# Reading the interface of a minibinder against a DUF4404 protein

The starting design is a helical, 80-residue minibinder that sits against helices and a loop of its target, a DUF4404 domain-containing protein from Verrucomicrobiota.

Target sequence: MSDERIEKIKSAVEAADHIPAEKKAELLEILANLQPAIAKVAETHPEDAHSIGQSVEVSAHAAAGENKRPERVERAMRELKESVKKFEASHPDLAAFVNRYSTLLSALGI

Starting design: SSEFLRDIFDALEYLRPFIRDDRDSILQLLLFLDIFEDNFPEYYDEFEDELDDIDDAIDDNDPRRVYYEFRDLLEKALAQ

In silico complex, binder last:
């Protein structure tokens, strides 16, 4: 996930009025951890890293929106989890951050 | 319609030849839909049936149908 993509996502999260401030901080922290973990995948699997980054971008942007349809967030999260499955053994930090991310989005009622 | 709505339409048409039966195509189309809905909340209720049809295409894993239905929605929005 590129610096430009992460900054766009951060701006959308910061602008989201429906997300409590402490949950915004948790989400921003998880996104910051996901970025270098995805960059490690890109060293050997650049196409997979692109798909993982895209899934994070879509899910975070949809979660930050006020007029979201639950299908959109659910689909993006399913794609993210499926894309990460093959990296669970080789990139356990990535898998852990994705699980924390999924848990946080669920706790937000998204 | 607004100039930004035209920009979304033009971006979608630029994406057209790259849409494939894969998750990257679905994810890109989801991003465009989310951008449209965030920037044009006034159309969310107006085009509820069209958005429902698009959601059905997403559930069916059919990115070409998502593209065509979203394009048709945007054409209706631009015609206003």
């Amino acid at each position: 996930m590129s610096d430009e993509r992460i900054e766009k996502i951060k701006s959308a999260v910061e602008a989201a009025d429906h997300i409590p401030a402490e949950k915004k901080a948790e989400l921003l922290e998880i996104l910051a951890n996901l970025q270098p973990a995805i960059a490690k995948v890109a060293e050997t699997h650049p196409e997979d890293a692109h798909s993982i980054g895209q899934s994070v971008e879509v899910s975070a942007h949809a979660a930050a929106g006020e007029n979201k349809r639950p299908e959109r967030v659910e689909r993006a999260m399913r794609e993210l989890k499926e894309s990460v499955k093959k990296f669970e053994a080789s990139h356990p930090d990535l898998a852990a951050f994705v699980n924390r991310y999924s848990t946080l989005l669920s706790a937000l009622g998204i | 319609s607004s100039e930004f709505l035209r920009d979304i339409f033009d971006a979608l048409e630029y994406l057209r030849p790259f849409i494939r039966d894969d998750r990257d195509s679905i994810l890109q189309l989801l991003l465009f839909l989310d951008i449209f809905e965030d920037n044009f909340p006034e159309y969310y209720d107006e085009f509820e049936d069209e958005l429902d049809d698009i959601d059905d295409a997403i559930d069916d894993n059919d990115p070409r149908r998502v593209y065509y239905e979203f394009r048709d929605l945007l054409e209706k929005a631009l015609a206003q």

Binder helix 2 lays L27, L30 and L31 along the target surface around V58 and H61. Y44 in binder helix 3 meets the target loop at N67 and R69, while D52 and D55 in binder helix 4 pair with target arginines.

All structures here are computed rather than measured, so read every effect on binding as a prediction. Each mutant is made from, and compared with, the best design so far, called the template. Mutations are always in the binder.

## 1. L30I and L33F

Q: L30 rests on target V58 and R75, and L33 on target R72. What happens with L30I and L33F?

A: Predicted binding is greatly reduced, and no reliable complex emerges. Both positions stay hydrophobic, so shape probably matters at one or both.

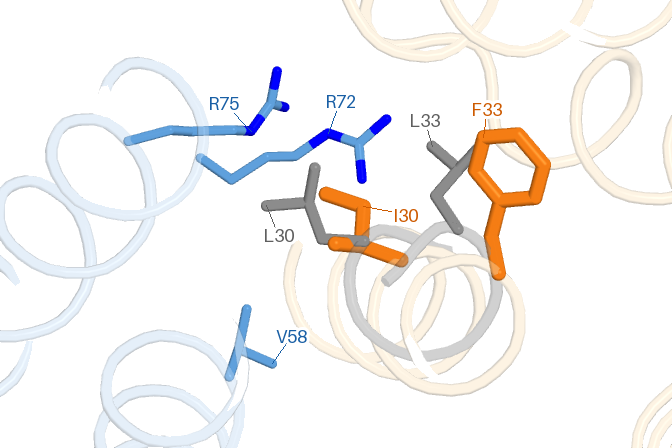
L30I and L33F near target V58, R72 and R75, with old side chains gray, new ones orange and target residues blue. Dashes in these pictures mark polar contacts in a single prediction; some don't hold up in repeat predictions, and the text doesn't count them.

## 2. Y44A and N61V

Q: Y44 lies against target N67 and R69, hydrogen-bonding to the latter, and binder N61 hydrogen-bonds to target R75. How do Y44A and N61V fare?

A: The pair is computed to be highly unfavorable, leaving the binder's placement uncertain. Neither new side chain can hydrogen-bond, and either loss could be responsible.

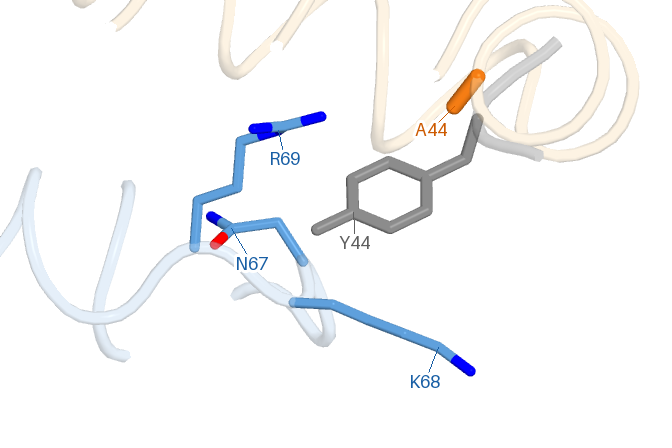
Y44A beside target N67, K68 and R69.

## 3. I35T

Q: I35 only grazes target H61. What does the smaller, polar side chain of I35T do?

A: Predicted binding is reduced. T35 still grazes target H61, while binder L51 gains contact with target R69 and binder L27 loses target S55. These shifts offer no clear explanation.

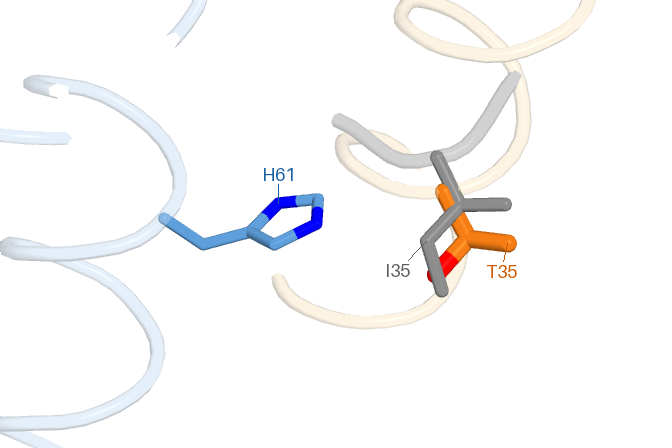
I35T beside target H61.

## 4. L33V and Y44L

Q: L33 leans on target R72, and Y44 on target N67 and R69. What follows from L33V with Y44L?

A: This mutant is inferior by the score. V33 merely brushes target R72, and L44 brushes target N67 with no hydrogen bond to R69. Binder L30 picks up target R72, but apparently cannot make up for the shorter side chains.

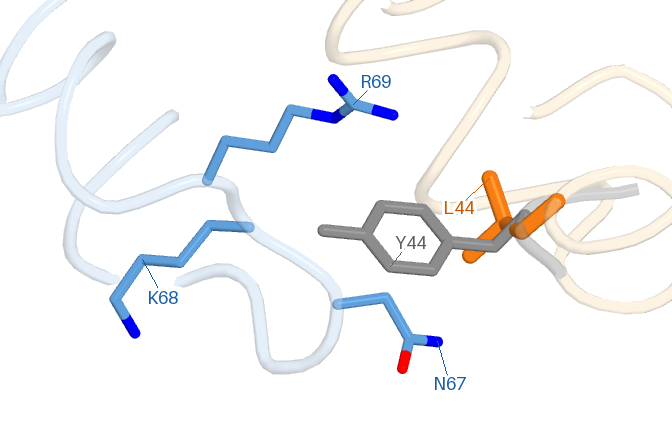
Y44L with target N67, K68 and R69.

## 5. L27D and L51K

Q: L27 nestles among target Q54, S55, V58 and E79, while L51 skims target R69 and R72. What if L27D and L51K put charges there?

A: Predicted binding is sharply reduced, with no dependable binding mode. Burying a charge costs favorable interactions with water, which may be the problem at either site.

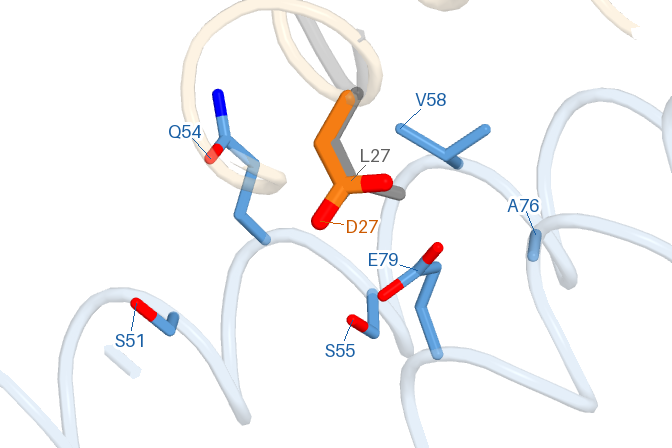
L27D, overlaid on the template's pose, among target S51, Q54, S55, V58, A76 and E79.

## 6. R23Y, Q28N and L51R

Q: R23 forms a salt bridge with target E79 and a hydrogen bond with target S83, Q28 hydrogen-bonds to target Q54, and L51 skims target R69 and R72. How do R23Y, Q28N and L51R compare?

A: The mutant is far inferior by the score and cannot be placed with confidence. Three simultaneous mutations leave the cause open.

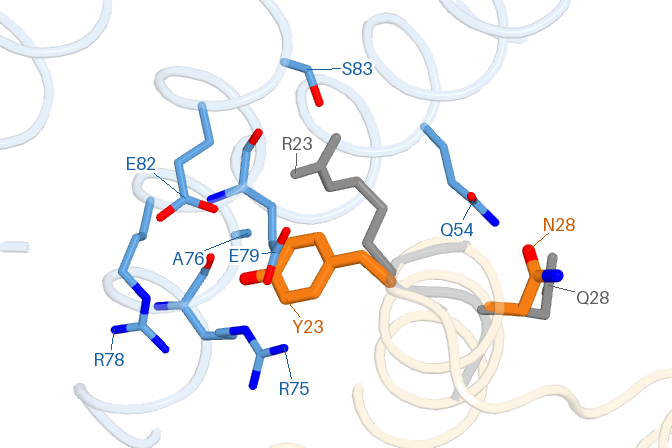
R23Y and Q28N, overlaid on the template's pose, with target Q54, R75, A76, R78, E79, E82 and S83.

## 7. E37R and P41S

Q: E37 makes a salt bridge to target R72, and P41 just reaches target N67. What is the effect of E37R with P41S?

A: It is computed to be very unfavorable, and no convincing complex forms. Repulsion between R37 and the target's arginines is plausible, though losing the proline may also matter.

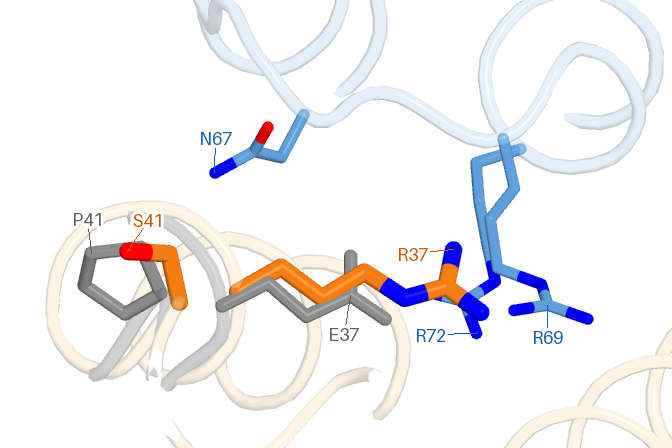
E37R and P41S, overlaid on the template's pose, near target N67, R69 and R72.

## 8. L27T and D52Q

Q: L27 contacts target Q54, S55, V58 and E79, and D52 pairs with target R69. Where do L27T and D52Q lead?

A: Predicted binding is much reduced, and the docking is uncertain. Threonine offers less nonpolar surface and glutamine cannot form a salt bridge, so both helices may lose grip.

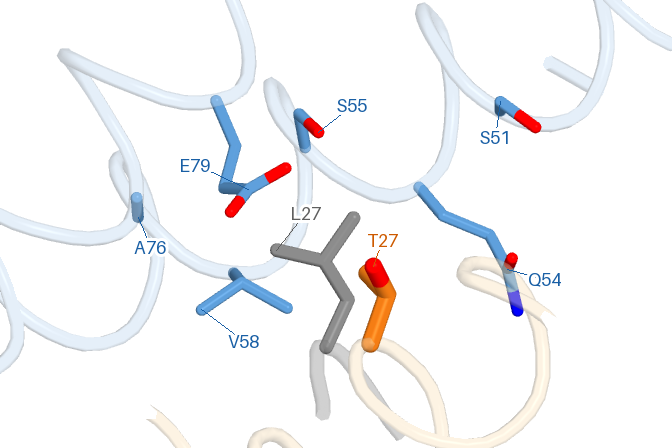
L27T among target S51, Q54, S55, V58, A76 and E79.

## 9. L27T, D34I and L51E

Q: L27 covers the patch around target Q54, D34 sits on target H61 and A62 with a hydrogen bond to the histidine, and L51 skims target R69 and R72. What about L27T, D34I and L51E together?

A: The combination is computed to be strongly unfavorable, with no trustworthy placement. Trading two leucines for polar residues may be the cause, and D34I cannot be judged separately.

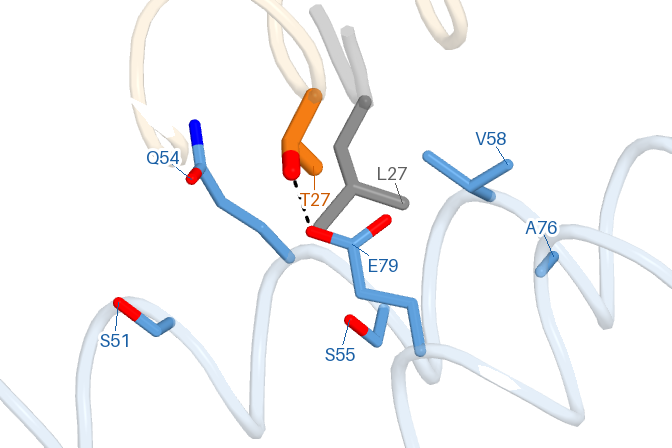
L27T in this mutant, with target S51, Q54, S55, V58, A76 and E79.

## 10. Q28R, L31D and D55P

Q: Q28 hydrogen-bonds to target Q54, L31 rests on target E57 and H61, and D55 forms salt bridges with target R69 and R72. How do Q28R, L31D and D55P perform?

A: By the score they are far inferior, and the complex is unresolved. D31 would face the like-charged target E57, while proline removes a charge and may distort helix 4.

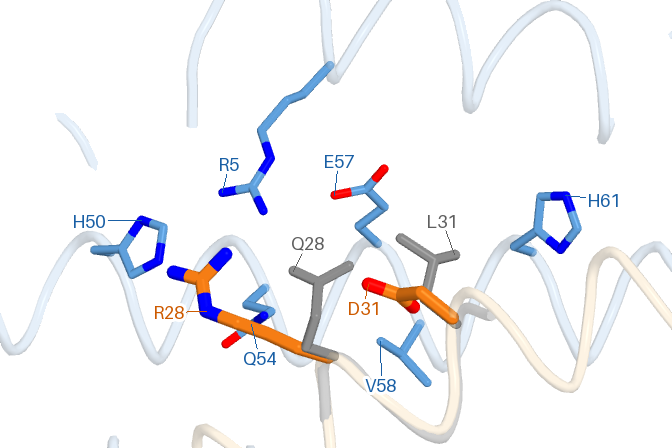
L31D and Q28R, overlaid on the template's pose, with target R5, H50, Q54, E57, V58 and H61.

## 11. R23A, I26R and L51P

Q: R23 engages target E79 and S83, I26 brushes target R75, and L51 skims target R69 and R72. What comes of R23A, I26R and L51P?

A: Predicted binding is heavily reduced, with no credible arrangement of the chains. A proline within a helix and an arginine near target R75 are both suspects.

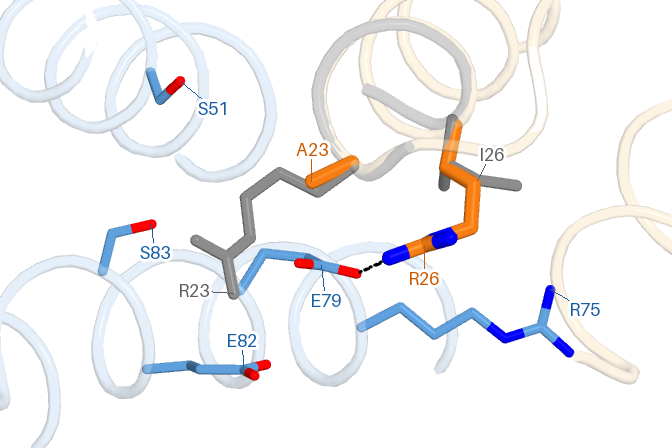
R23A and I26R near target S51, R75, E79, E82 and S83.

## 12. L51D

Q: L51 makes only glancing contact with target R69 and R72. What does L51D do beside these positive charges?

A: It is computed to be highly unfavorable, and the binder finds no reliable position. Leucine's sparse target contacts do not explain this. It may instead support the binder's own helix packing.

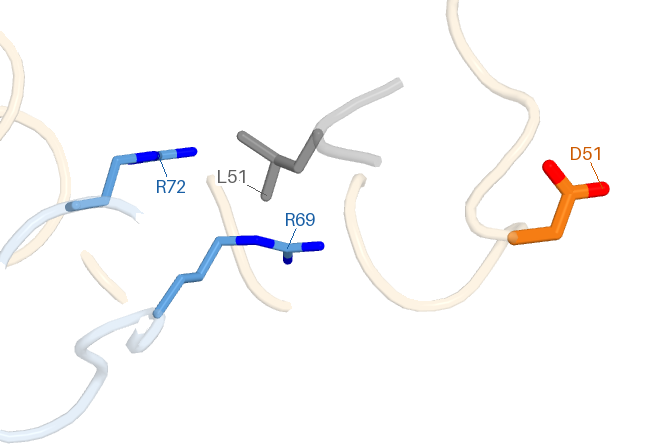
L51D, overlaid on the template's pose, beside target R69 and R72.

## 13. I26E and Q28Y

Q: I26 lightly meets target R75, and Q28 hydrogen-bonds to target Q54. How does the design respond to I26E and Q28Y?

A: The mutant is far inferior by the score, and its binding mode is unclear. Glutamate might disturb hydrophobic packing, or tyrosine might fit poorly beside target Q54.

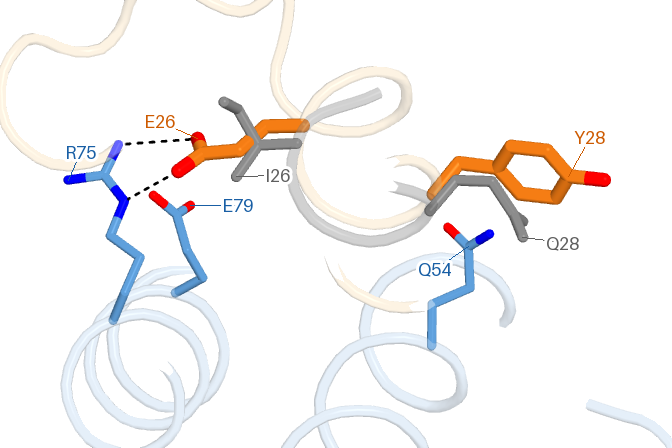
I26E and Q28Y with target Q54, R75 and E79.

## 14. D24S and D34V

Q: D24 hydrogen-bonds to target S51, and D34 lies on target H61 and A62, hydrogen-bonding to the former. What results from D24S and D34V?

A: Predicted binding is greatly improved, and this mutant becomes the template. S24 hydrogen-bonds to target Q54, including through the backbone, and V34 fits against target H61, A62 and R72. Target V58 now meets binder L31 instead of L27, and binder L51 settles onto target R69.

Valine may suit this patch because it avoids burying a charge, but the credit cannot be split between the mutations.

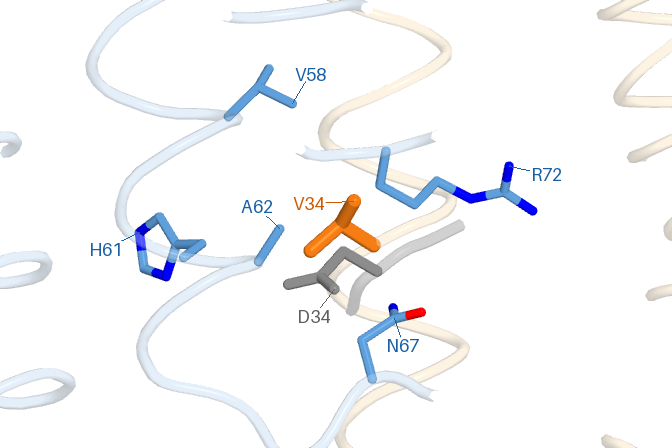
D34V among target V58, H61, A62, N67 and R72.

## 15. R23L

Q: In this template, R23 forms salt bridges with target E79 and E82 and hydrogen-bonds to target S83. What does R23L change?

A: The mutant is superior by the score and becomes the template. L23 rests on target E79 without those polar bonds, while binder L27 and I58 stop pressing on target E79 and R75, respectively. The contacts alone do not explain the gain. Exposed salt bridges often contribute little because water competes for them, which may apply here.

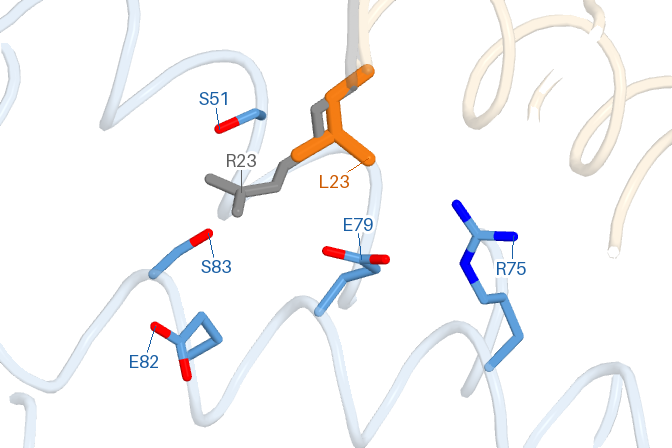
R23L near target S51, R75, E79, E82 and S83.

## 16. Q28D and N61R

Q: Binder Q28 and N61 hydrogen-bond to target Q54 and R75, respectively. How do Q28D and N61R turn out?

A: Predicted binding is strongly reduced. D28 keeps the bond to target Q54, R61 forms a salt bridge with target E79, and binder D38 bonds to the backbone of target E66. However, target R75 loses its hydrogen bonds to binder N61 and the I58 backbone, which may outweigh the additions.

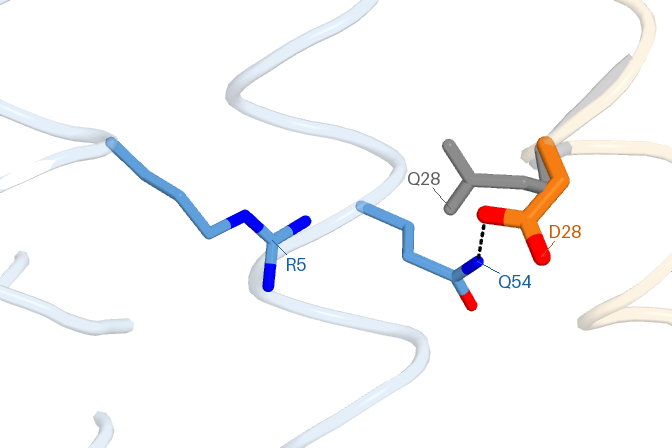
Q28D beside target R5 and Q54.

## 17. N61R

Q: Binder N61 holds target R75 from a loop. What happens with N61R alone?

A: This too is computed to be very unfavorable, so Q28D is not needed for a large loss. R61 hardly reaches target E79. Target R75 gains a salt bridge to binder D59 and packing with I58, but again loses both hydrogen bonds, suggesting that their geometry matters. The backbone bond from binder E48 to target R69 also disappears.

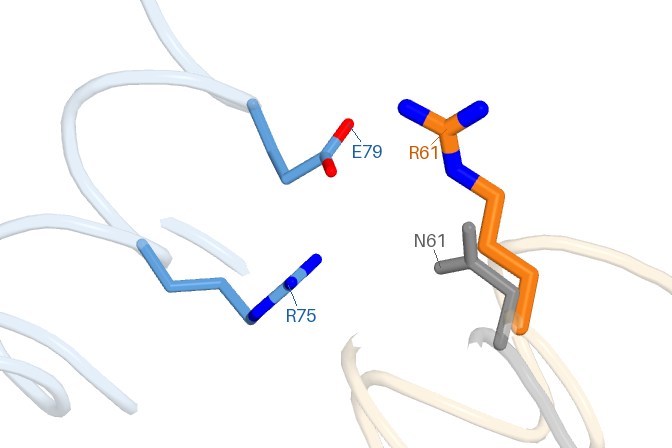
N61R beside target R75 and E79.

## 18. L51Y

Q: L51 now lies against target R69. What does the aromatic ring of L51Y bring?

A: The result is far inferior by the score, with no well-defined complex. Since both small, charged aspartate and bulky tyrosine fare badly, this position probably needs leucine's size as well as its nonpolar character.

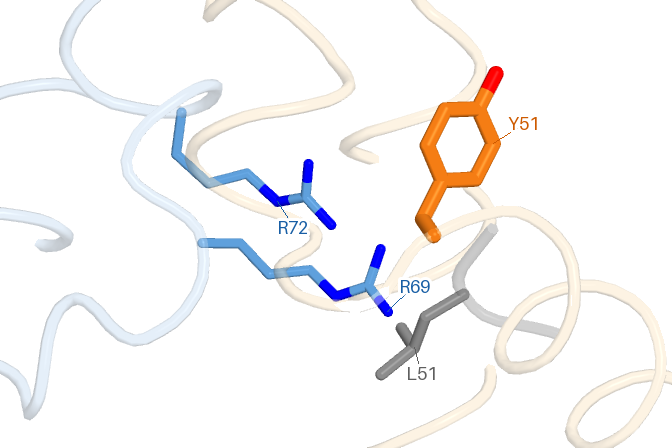
L51Y, overlaid on the template's pose, beside target R69 and R72.

## 19. D7E, L30M and D38N

Q: D7 in helix 1 has no lasting target contact, L30 rests on target V58 and R75, and D38 grazes target H61, A62 and G65. What do D7E, L30M and D38N do?

A: Predicted binding is improved, and all three are kept. M30 adds target R72 to leucine's contacts. N38 sits on target G65 and hydrogen-bonds to target N67 and the H61 backbone, while binder I35 closes onto that histidine. E7 still has no steady contact, so the helix 2 mutations are the likelier contributors, though neither is tested alone.

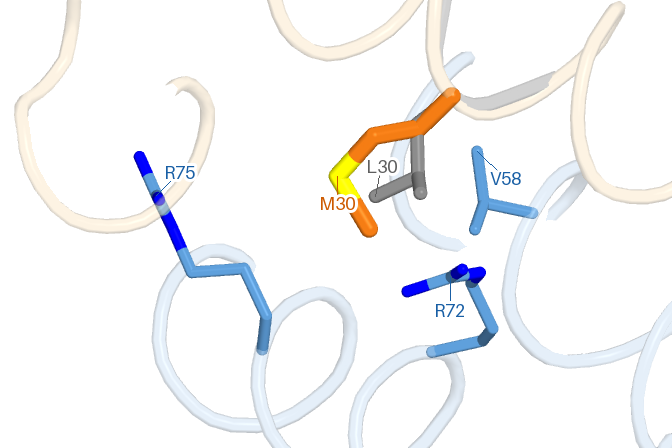
L30M with target V58, R72 and R75.

## The resulting design

The best design overall carries D7E, R23L, D24S, L30M, D34V and D38N, and its predicted binding is greatly improved over the start, with a confidently modeled interface.

Final sequence: SSEFLREIFDALEYLRPFIRDDLSSILQLMLFLVIFENNFPEYYDEFEDELDDIDDAIDDNDPRRVYYEFRDLLEKALAQ

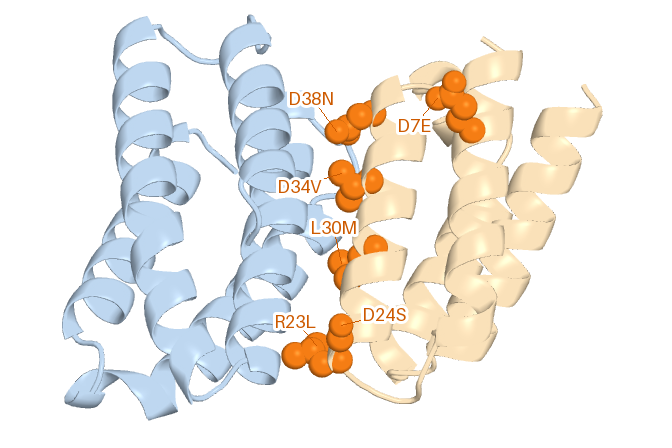
The final complex, with the target pale blue, the binder pale orange and side chains that differ from the start as orange spheres.

## What this target wants

The predictions favor a nonpolar face on binder helix 2, with L23, L27, M30, L31, L33, V34 and I35 covering the target helices around Q54, V58, H61, R72 and E79. Neutral hydrogen-bonding residues border it: S24 and Q28 meet target Q54, and N38 meets target H61 and N67.

Around the target's arginines, the favored design keeps acidic E37, D52 and D55 for target R69 and R72, aromatic Y44 against the target loop, leucine at binder position 51, and N61 with the I58 backbone to hold target R75.

Single mutations argue against threonine at binder position 35, aspartate or tyrosine at 51, and arginine at 61, and they favor leucine over arginine at 23. Combined mutations suggest, less firmly, avoiding polar residues at 27 and 31, a positive charge at 37, and prolines in helix 4.